# Mutating a minibinder against a DUF4468 domain-containing protein

The target is a DUF4468 domain-containing protein from Bacteroidota.

Target sequence: MRMFQVILTALVAQGIAAQTAPTGSTSHAAYVVTEEISLAMNKAQIIQALPDAWGVSFAQEPGAHLGPVDVEGGIAEGQARVNYRSKLLTGREETMGTITYRVTIQAHNGRCIVRVHDLRHTGNRNAIGGGIHAGPILEGTAPDEGYPGMGLGSSRRIHADIRGAADARIRETIRRFAGRLRTLAGE

Starting binder sequence: NNEPVEDDFKEALIDDVRILIKGLPGAAEILAYFTKRFHAAKTLGEANEIYMEAKETKAEVLAQQ

Backbone model:
């Protein structure tokens, strides 16, 4: 006589949702810069050009490093920093420090995608109290609670200032990267 | 700095002073004084000076303990 199989409940979607779920009901998306660069180069040519294009752009930034290139996957990863000093009065010395980021570069025939992500702010560890650290850089009106030693209003102003400084510097750096690639492509 | 100061910025600075002086003797009176000073400020330079005075006031209070 036929036996009923116990249906194993797949919790993969539950586990994925739990790992990707934001830390709260009002999530702020991570701040990310994505640029697509159209080029007269195939995938292999773009990959071959990456060290040169990196050299005149991101390599000029503090702590810059370009990791190994996955030639078959057409992917390279790197990292760099932006030095940060607040234009705001409150927390100026405490927040002075760095914005670290990762760079993912994907090469395709006729285009290169640059994604700057995983932006994190570390403040002045030598300041009284160990500094003020924004941590992950977020979109929108963040944070939802004031940093230790700072009111919510000022914390949101500082977070936006950090994001704006990173945005301006990173977009300038990508522009140099793209410009070099286009030059190598004969444009 | 003669640029106008926004009201929302003044409120943020008042909140920062409240946190700065939390737990000090006379904190309520100190906050009331600086709140009035910030409300009267017209420029960023004035607001900056007022906040620096609040930091000096904290240092003076702690030195007297």
């Amino acid at each position: 006589m036929r036996m009923f199989q116990v249906i194993l409940t797949a919790l993969v979607a539950q586990g994925i949702a739990a790992q990707t779920a934001p830390t709260g009901s009002t999530s702020h998306a991570a701040y990310v810069v994505t640029e697509e660069i159209s080029l007269a180069m195939n995938k292999a040519q773009i990959i071959q050009a990456l060290p040169d294009a990196w050299g005149v752009s991101f390599a000029q930034e503090p702590g810059a490093h370009l990791g190994p290139v996955d030639v078959e996957g057409g992917i390279a990863e790197g990292q760099a920093r932006v030095n940060y000093r607040s234009k705001l009065l409150t927390g100026r010395e405490e927040t002075m420090g760095t914005i670290t980021y990762r760079v993912t570069i994907q090469a395709h025939n006729g285009r290169c995608i640059v994604r700057v992500h995983d932006l994190r702010h570390t403040g002045n560890r030598n300041a009284i109290g160990g500094g003020i650290h924004a941590g992950p850089i977020l979109e929108g009106t963040a944070p939802d609670e004031g940093y230790p030693g700072m009111g919510l209003g000022s914390s949101r102003r500082i977070h936006a200032d950090i994001r704006g400084a990173a945005d301006a510097r990173i977009r300038e750096t990508i522009r140099r990267f793209a410009g070099r690639l286009r030059t190598l492509a004969g444009e | 700095n003669n640029e106008p100061v926004e009201d929302d910025f003044k409120e943020a600075l008042i909140d920062d002073v409240r946190i700065l002086i939390k737990g000090l003797p006379g904190a309520a009176e100190i906050l009331a004084y600086f709140t009035k000073r910030f409300h009267a400020a017209k420029t960023l330079g004035e607001a900056n000076e007022i906040y620096m005075e609040a930091k000096e006031t904290k240092a003076e209070v702690l030195a007297q303990q």

Every structure here is computed, and every binding outcome is a prediction drawn from those structures, not a measurement.

## Ile19→Met

The starting design is our first reference. Its Ile19, on helix 1, rests against the target's loop residues Gly149 and Met150. Which way does affinity move with Ile19→Met?

Sharply downward, the prediction says, and no reliable bound pose emerges. Methionine is also hydrophobic, but longer and more flexible, so this spot may need isoleucine's compact, branched shape.

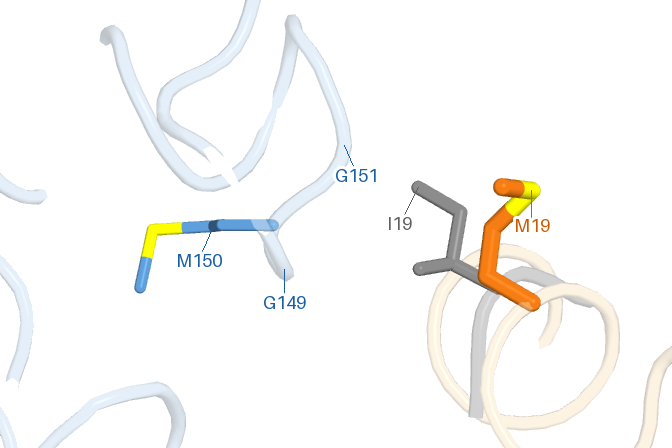
Ile19→Met beside target Gly149, Met150 and Gly151, with the old side chain in gray, the new one in orange and target residues in blue. Throughout, dashed lines are the polar contacts of just the one model drawn; the text counts only contacts that most of the models share.

## Phe9→Ile

The binder's Phe9, also on helix 1, lies against Arg157 in a target helix. Is Phe9→Ile a gain or a loss?

Seemingly a large loss in predicted binding. The model cannot place the binder with confidence. An aromatic ring offers a broad, flat face to an arginine, and isoleucine probably cannot supply that surface.

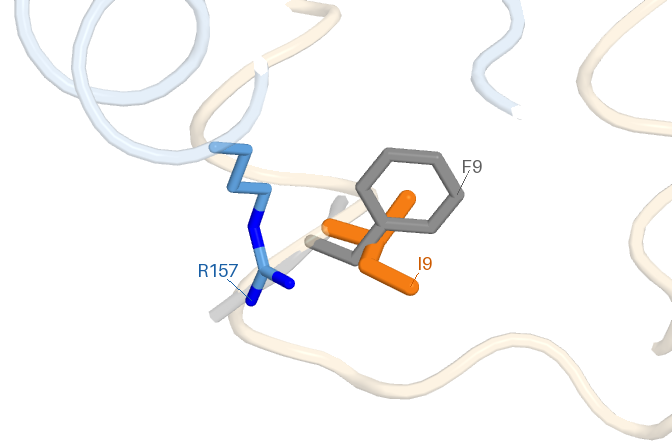
Phe9→Ile beside target Arg157.

## Ile19→Arg

What's the verdict on Ile19→Arg, which changes the binder's contact with target Gly149 and Met150?

Strongly unfavorable: computed binding is much weaker, with no trustworthy pose. A long, charged side chain is likely a poor partner for this small nonpolar patch. Since methionine also fares badly, shape may matter as much as charge.

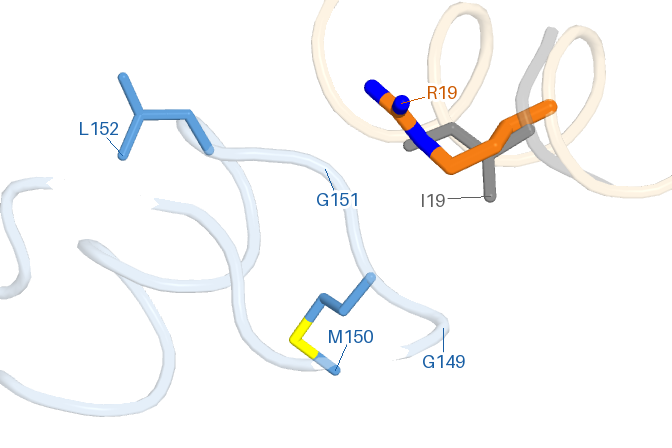
Ile19→Arg beside target residues Gly149 through Leu152.

## Phe9→Gln

Phe9→Gln puts an amide where the binder's ring meets target Arg157. Is this design better, worse or the same as the reference?

Far worse in the prediction, and its position on the target is uncertain. With both a polar and an aliphatic replacement falling short, the ring itself looks important.

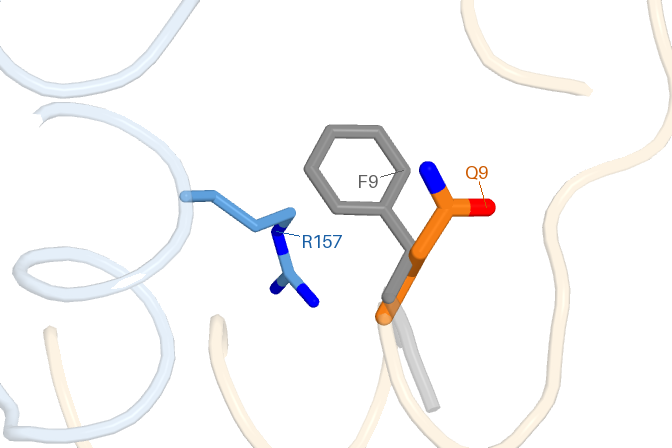
Phe9→Gln beside target Arg157.

## Asp15→Arg

Asp15, on binder helix 1, only grazes target Gly151 and Leu152. Would switching to Asp15→Arg improve our binder?

No, it is a major predicted setback that leaves no convincing pose. Such faint contacts do not explain the drop. One possibility is that the charge reversal is unwelcome at a site containing the target's Lys87, Arg92 and Arg157.

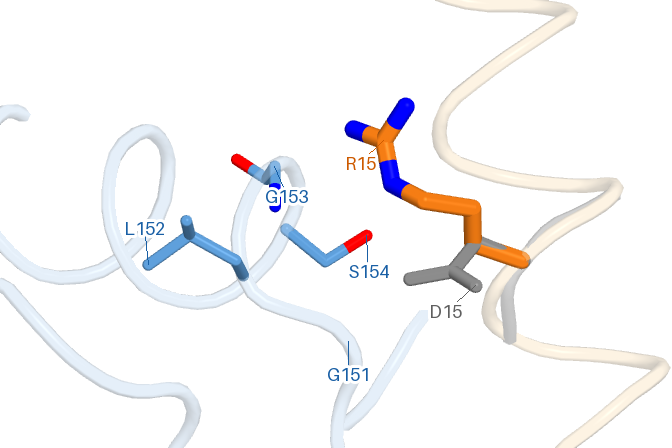
Asp15→Arg, laid onto the reference pose, beside target residues Gly151 through Ser154.

## Ala12→Asp

The binder's Ala12, on helix 1, sits against Gly153 in the target helix. Is binding preserved with Ala12→Asp?

Preserved and greatly improved, according to the model. Asp12 keeps the Gly153 contact and adds a salt bridge to target Arg157. Pairing with a positive charge that alanine cannot engage is the likely source of the gain. This design becomes the reference.

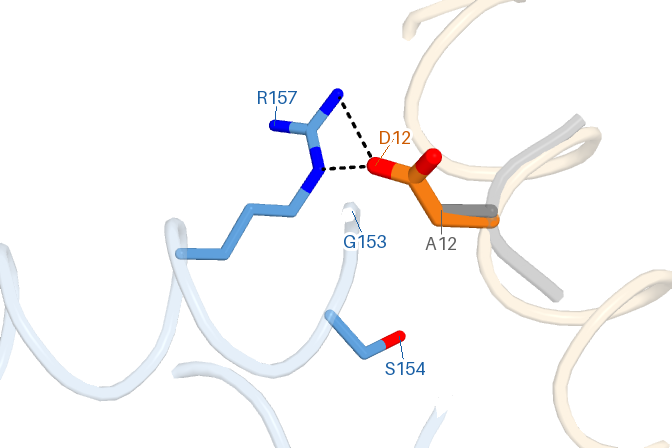
Ala12→Asp beside target Gly153, Ser154 and Arg157.

## Asp12→Glu/Leu13→Met

Binder Asp12 touches target Gly153 and pairs with Arg157, while its neighbor Leu13 brushes target Leu89, Arg92 and Ser154. Where does affinity go with Asp12→Glu/Leu13→Met?

Nowhere much; the predicted affinity stays put. Glu12 retains the packing and the salt bridge, and Met13 still only skims Leu89 and Arg92. Either acid seems able to serve at position 12, though the paired mutations could mask each other. The reference is unchanged.

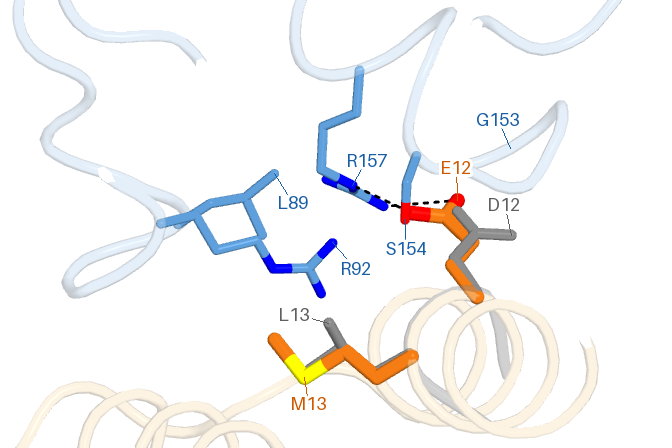
Asp12→Glu/Leu13→Met beside target Leu89, Arg92, Gly153, Ser154 and Arg157.

## Tyr51→Phe

Tyr51, on binder helix 3, leans on Arg92 in a target loop. Does Tyr51→Phe count as a gain or a loss?

Seemingly neither; the computed result is a wash. Phe51 keeps the Arg92 contact, suggesting that the hydroxyl is dispensable. The binder's Lys55 also picks up a hydrogen bond to the backbone of target Gly91, without a clear benefit. Tyr51 stays.

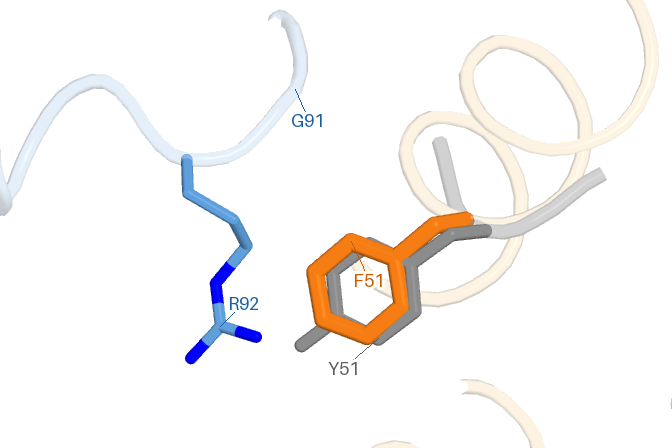
Tyr51→Phe beside target Gly91 and Arg92.

## Phe9→Thr

In the current reference, the binder's Phe9 reaches target Leu88 and Leu89 as well as Arg157. How should we judge Phe9→Thr?

Unfavorably: modelled binding is far weaker. Thr9 forms a hydrogen bond to Arg157 but loses both leucines. That polar contact apparently cannot replace a ring spanning the target's loop and helix.

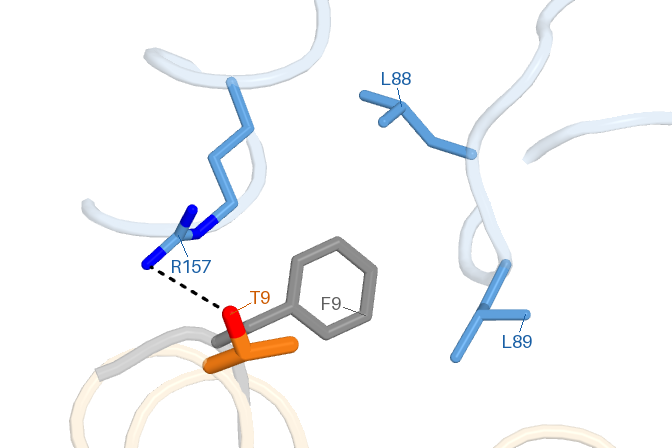
Phe9→Thr beside target Leu88, Leu89 and Arg157.

## Leu13→Phe/Glu56→Lys

The binder's Leu13 lies just within reach of target Leu89, Arg92 and Ser154, and its Glu56, on helix 3, has no lasting contact with the target. How does Leu13→Phe/Glu56→Lys compare with the reference?

It is predicted to bind better. Phe13 settles against Leu89, while Lys56 makes no consistent contact. Fuller hydrophobic packing is a plausible reason, but neither mutation is tested alone, so the credit cannot be assigned. Both go into the new reference.

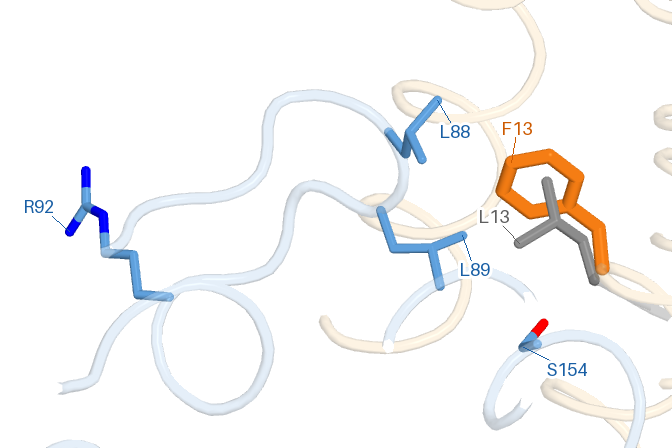
Leu13→Phe beside target Leu88, Leu89, Arg92 and Ser154.

## Asp16→Tyr/Tyr51→Lys

Asp16, on binder helix 1, hydrogen-bonds to target Ser154 and the backbone of Gly151. The binder's Tyr51 now makes only glancing contact with target Glu94. Would adopting Asp16→Tyr/Tyr51→Lys be an improvement?

No, the prediction shows a severe setback and no dependable pose. Tyrosine may be too bulky for the short acid's hydrogen-bonding site, although losing the ring at position 51 could also contribute.

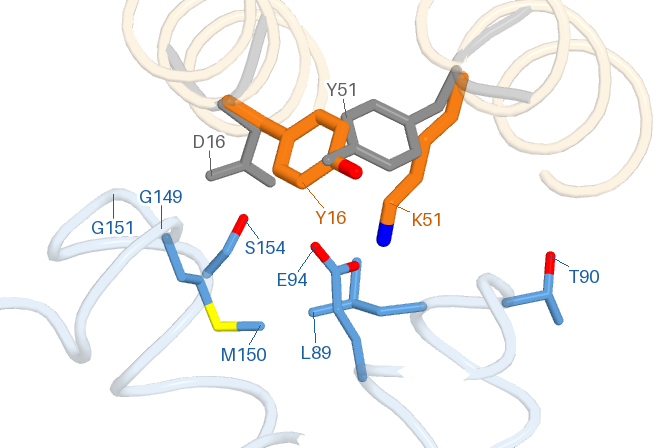
Asp16→Tyr/Tyr51→Lys, laid onto the reference pose, beside target Leu89, Thr90, Glu94, Gly149, Met150, Gly151 and Ser154.

## Phe9→Val

Here the binder's Phe9 contacts target Leu89 and Arg157. Does binding hold up with Phe9→Val?

No, the model predicts weaker binding. Val9 hardly reaches Arg157. Elsewhere, binder Phe13 loses its packing with Leu89, and binder Asn48 loses its hydrogen bond to the backbone of target Leu88. The ring at position 9 therefore seems to help seat other residues against this loop.

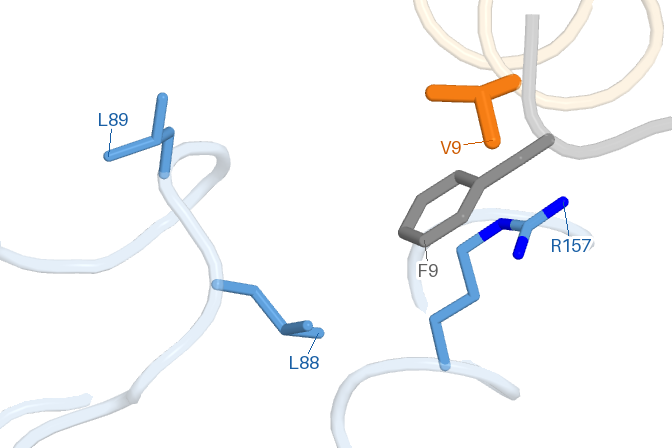
Phe9→Val beside target Leu88, Leu89 and Arg157.

## Thr35→Ser

Thr35, on binder helix 2, has no persistent contact with the target. In which direction does Thr35→Ser push affinity?

Neither; the computed affinity is about the same. Ser35 also stays clear of the target, as expected for a conservative change away from the interface. The reference keeps Thr35.

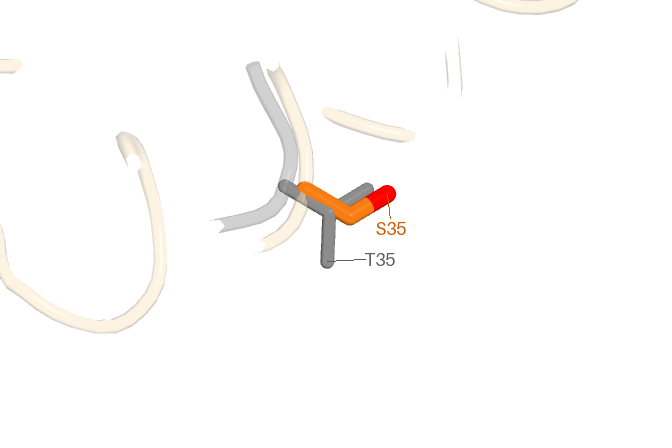
Thr35→Ser, with no target residue close enough to draw.

## Met52→Ala

Met52, on binder helix 3, presses against Gly91 in the target loop. Do we gain or lose with Met52→Ala?

We seem to gain, going by the prediction. Ala52 has no regular target contact, but binder Lys55 now hydrogen-bonds to the Gly91 backbone. Removing bulk may let helix 3 sit more comfortably against the loop. That bond also appears with Tyr51→Phe without a clear gain, so it is probably not the whole explanation. This design is the new reference.

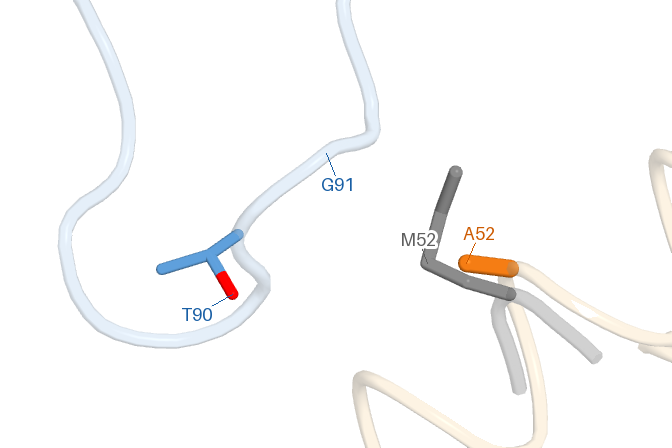
Met52→Ala beside target Thr90 and Gly91.

## Asp8→Trp/Asn48→Trp

Asp8, on binder helix 1, forms a salt bridge with target Arg157. Asn48, on helix 3, nestles against target Leu89 and Thr90 and hydrogen-bonds to Thr90 and the Leu88 backbone. What's the verdict on Asp8→Trp/Asn48→Trp?

Very unfavorable: predicted binding falls steeply, and the model finds no credible pose. The tryptophans remove an acid and a closely fitted amide while adding considerable bulk. Either mutation, or both, could be responsible.

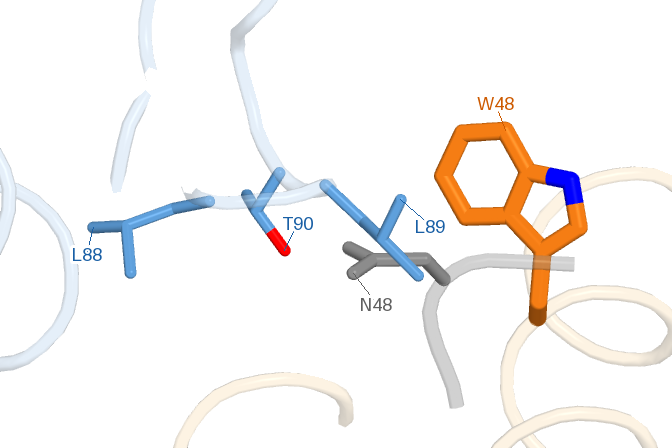
Asn48→Trp beside target Leu88, Leu89 and Thr90.

## Phe9→Asp/Lys55→Tyr

Binder Phe9 lies against target Leu88, Leu89 and Arg157. Binder Lys55 bonds to the target's Gly91 backbone and forms a salt bridge with Glu94. Is Phe9→Asp/Lys55→Tyr better, worse or the same?

Much worse, as modelled, with no well-defined pose. Losing Phe9 might be enough, given the other replacements there. Tyrosine also cannot make Lys55's salt bridge, but this design cannot tell us what that costs.

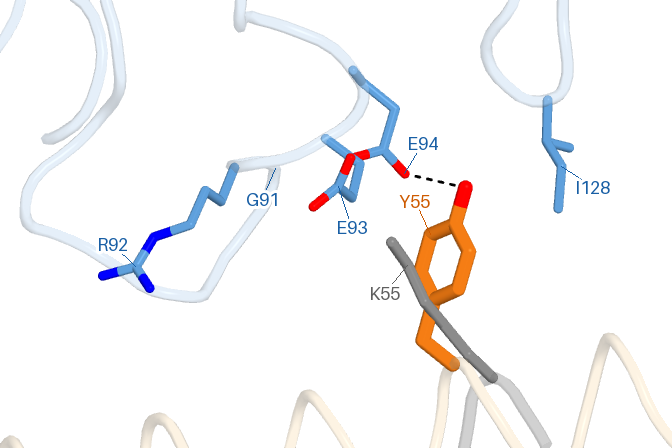
Lys55→Tyr beside target Gly91, Arg92, Glu93, Glu94 and Ile128.

## Tyr51→Phe alongside Phe13, Ala52 and Lys56

In this reference, binder Tyr51 rests on target Arg92. Would taking up Tyr51→Phe here improve binding?

No, the prediction makes it a lateral move. Phe51 maintains the Arg92 contact, and binder Leu44 gains a contact with target Leu88 to no evident advantage. Once more the hydroxyl appears to matter little, and Tyr51 is retained.

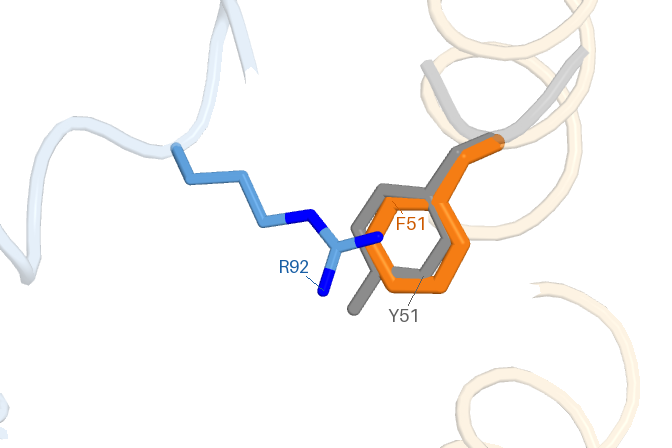
Tyr51→Phe beside target Arg92.

## What this target wants from a binder

The best design carries Ala12→Asp/Leu13→Phe/Met52→Ala/Glu56→Lys. It has a confidently modelled interface and is predicted to bind far better than the start.

Final binder sequence: NNEPVEDDFKEDFIDDVRILIKGLPGAAEILAYFTKRFHAAKTLGEANEIYAEAKKTKAEVLAQQ

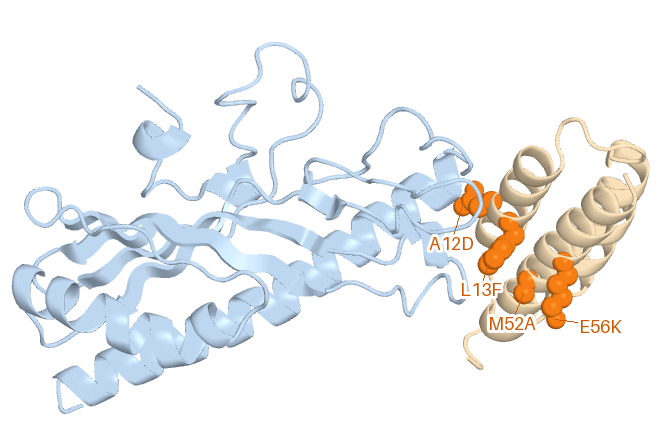
The final complex, with the target in pale blue, the binder in pale orange and side chains that differ from the start as orange spheres.

On binder helix 1, the predictions favor acids facing the target's arginines. Asp8 and Asp12 pair with Arg157, and glutamate appears acceptable at position 12. Asp16 pairs with Arg92 and hydrogen-bonds to Ser154 and the Gly151 backbone.

They also favor well-fitted hydrophobic side chains along that helix. Phe9 spans target Leu88, Leu89 and Arg157, and every replacement tried is predicted to bind worse. Ile19 suits target Gly149 and Met150 better than methionine or arginine does. Phe13 adds packing on Leu89, although its predicted benefit is only seen together with Lys56.

On helix 3, the favored arrangement follows the target from Leu88 to Glu94. Asn48 supplies a small amide for hydrogen bonds to the loop, either tyrosine or phenylalanine at position 51 lies against Arg92, and Lys55 reaches Gly91 and Glu94. At position 52, small alanine is preferred to methionine.

The predictions argue against giving up Phe9 or Ile19, and against arginine at position 15. Bulky aromatics in place of Asp8, Asp16, Asn48 or Lys55, and lysine at position 51, also look risky, though each is tested only as part of a pair.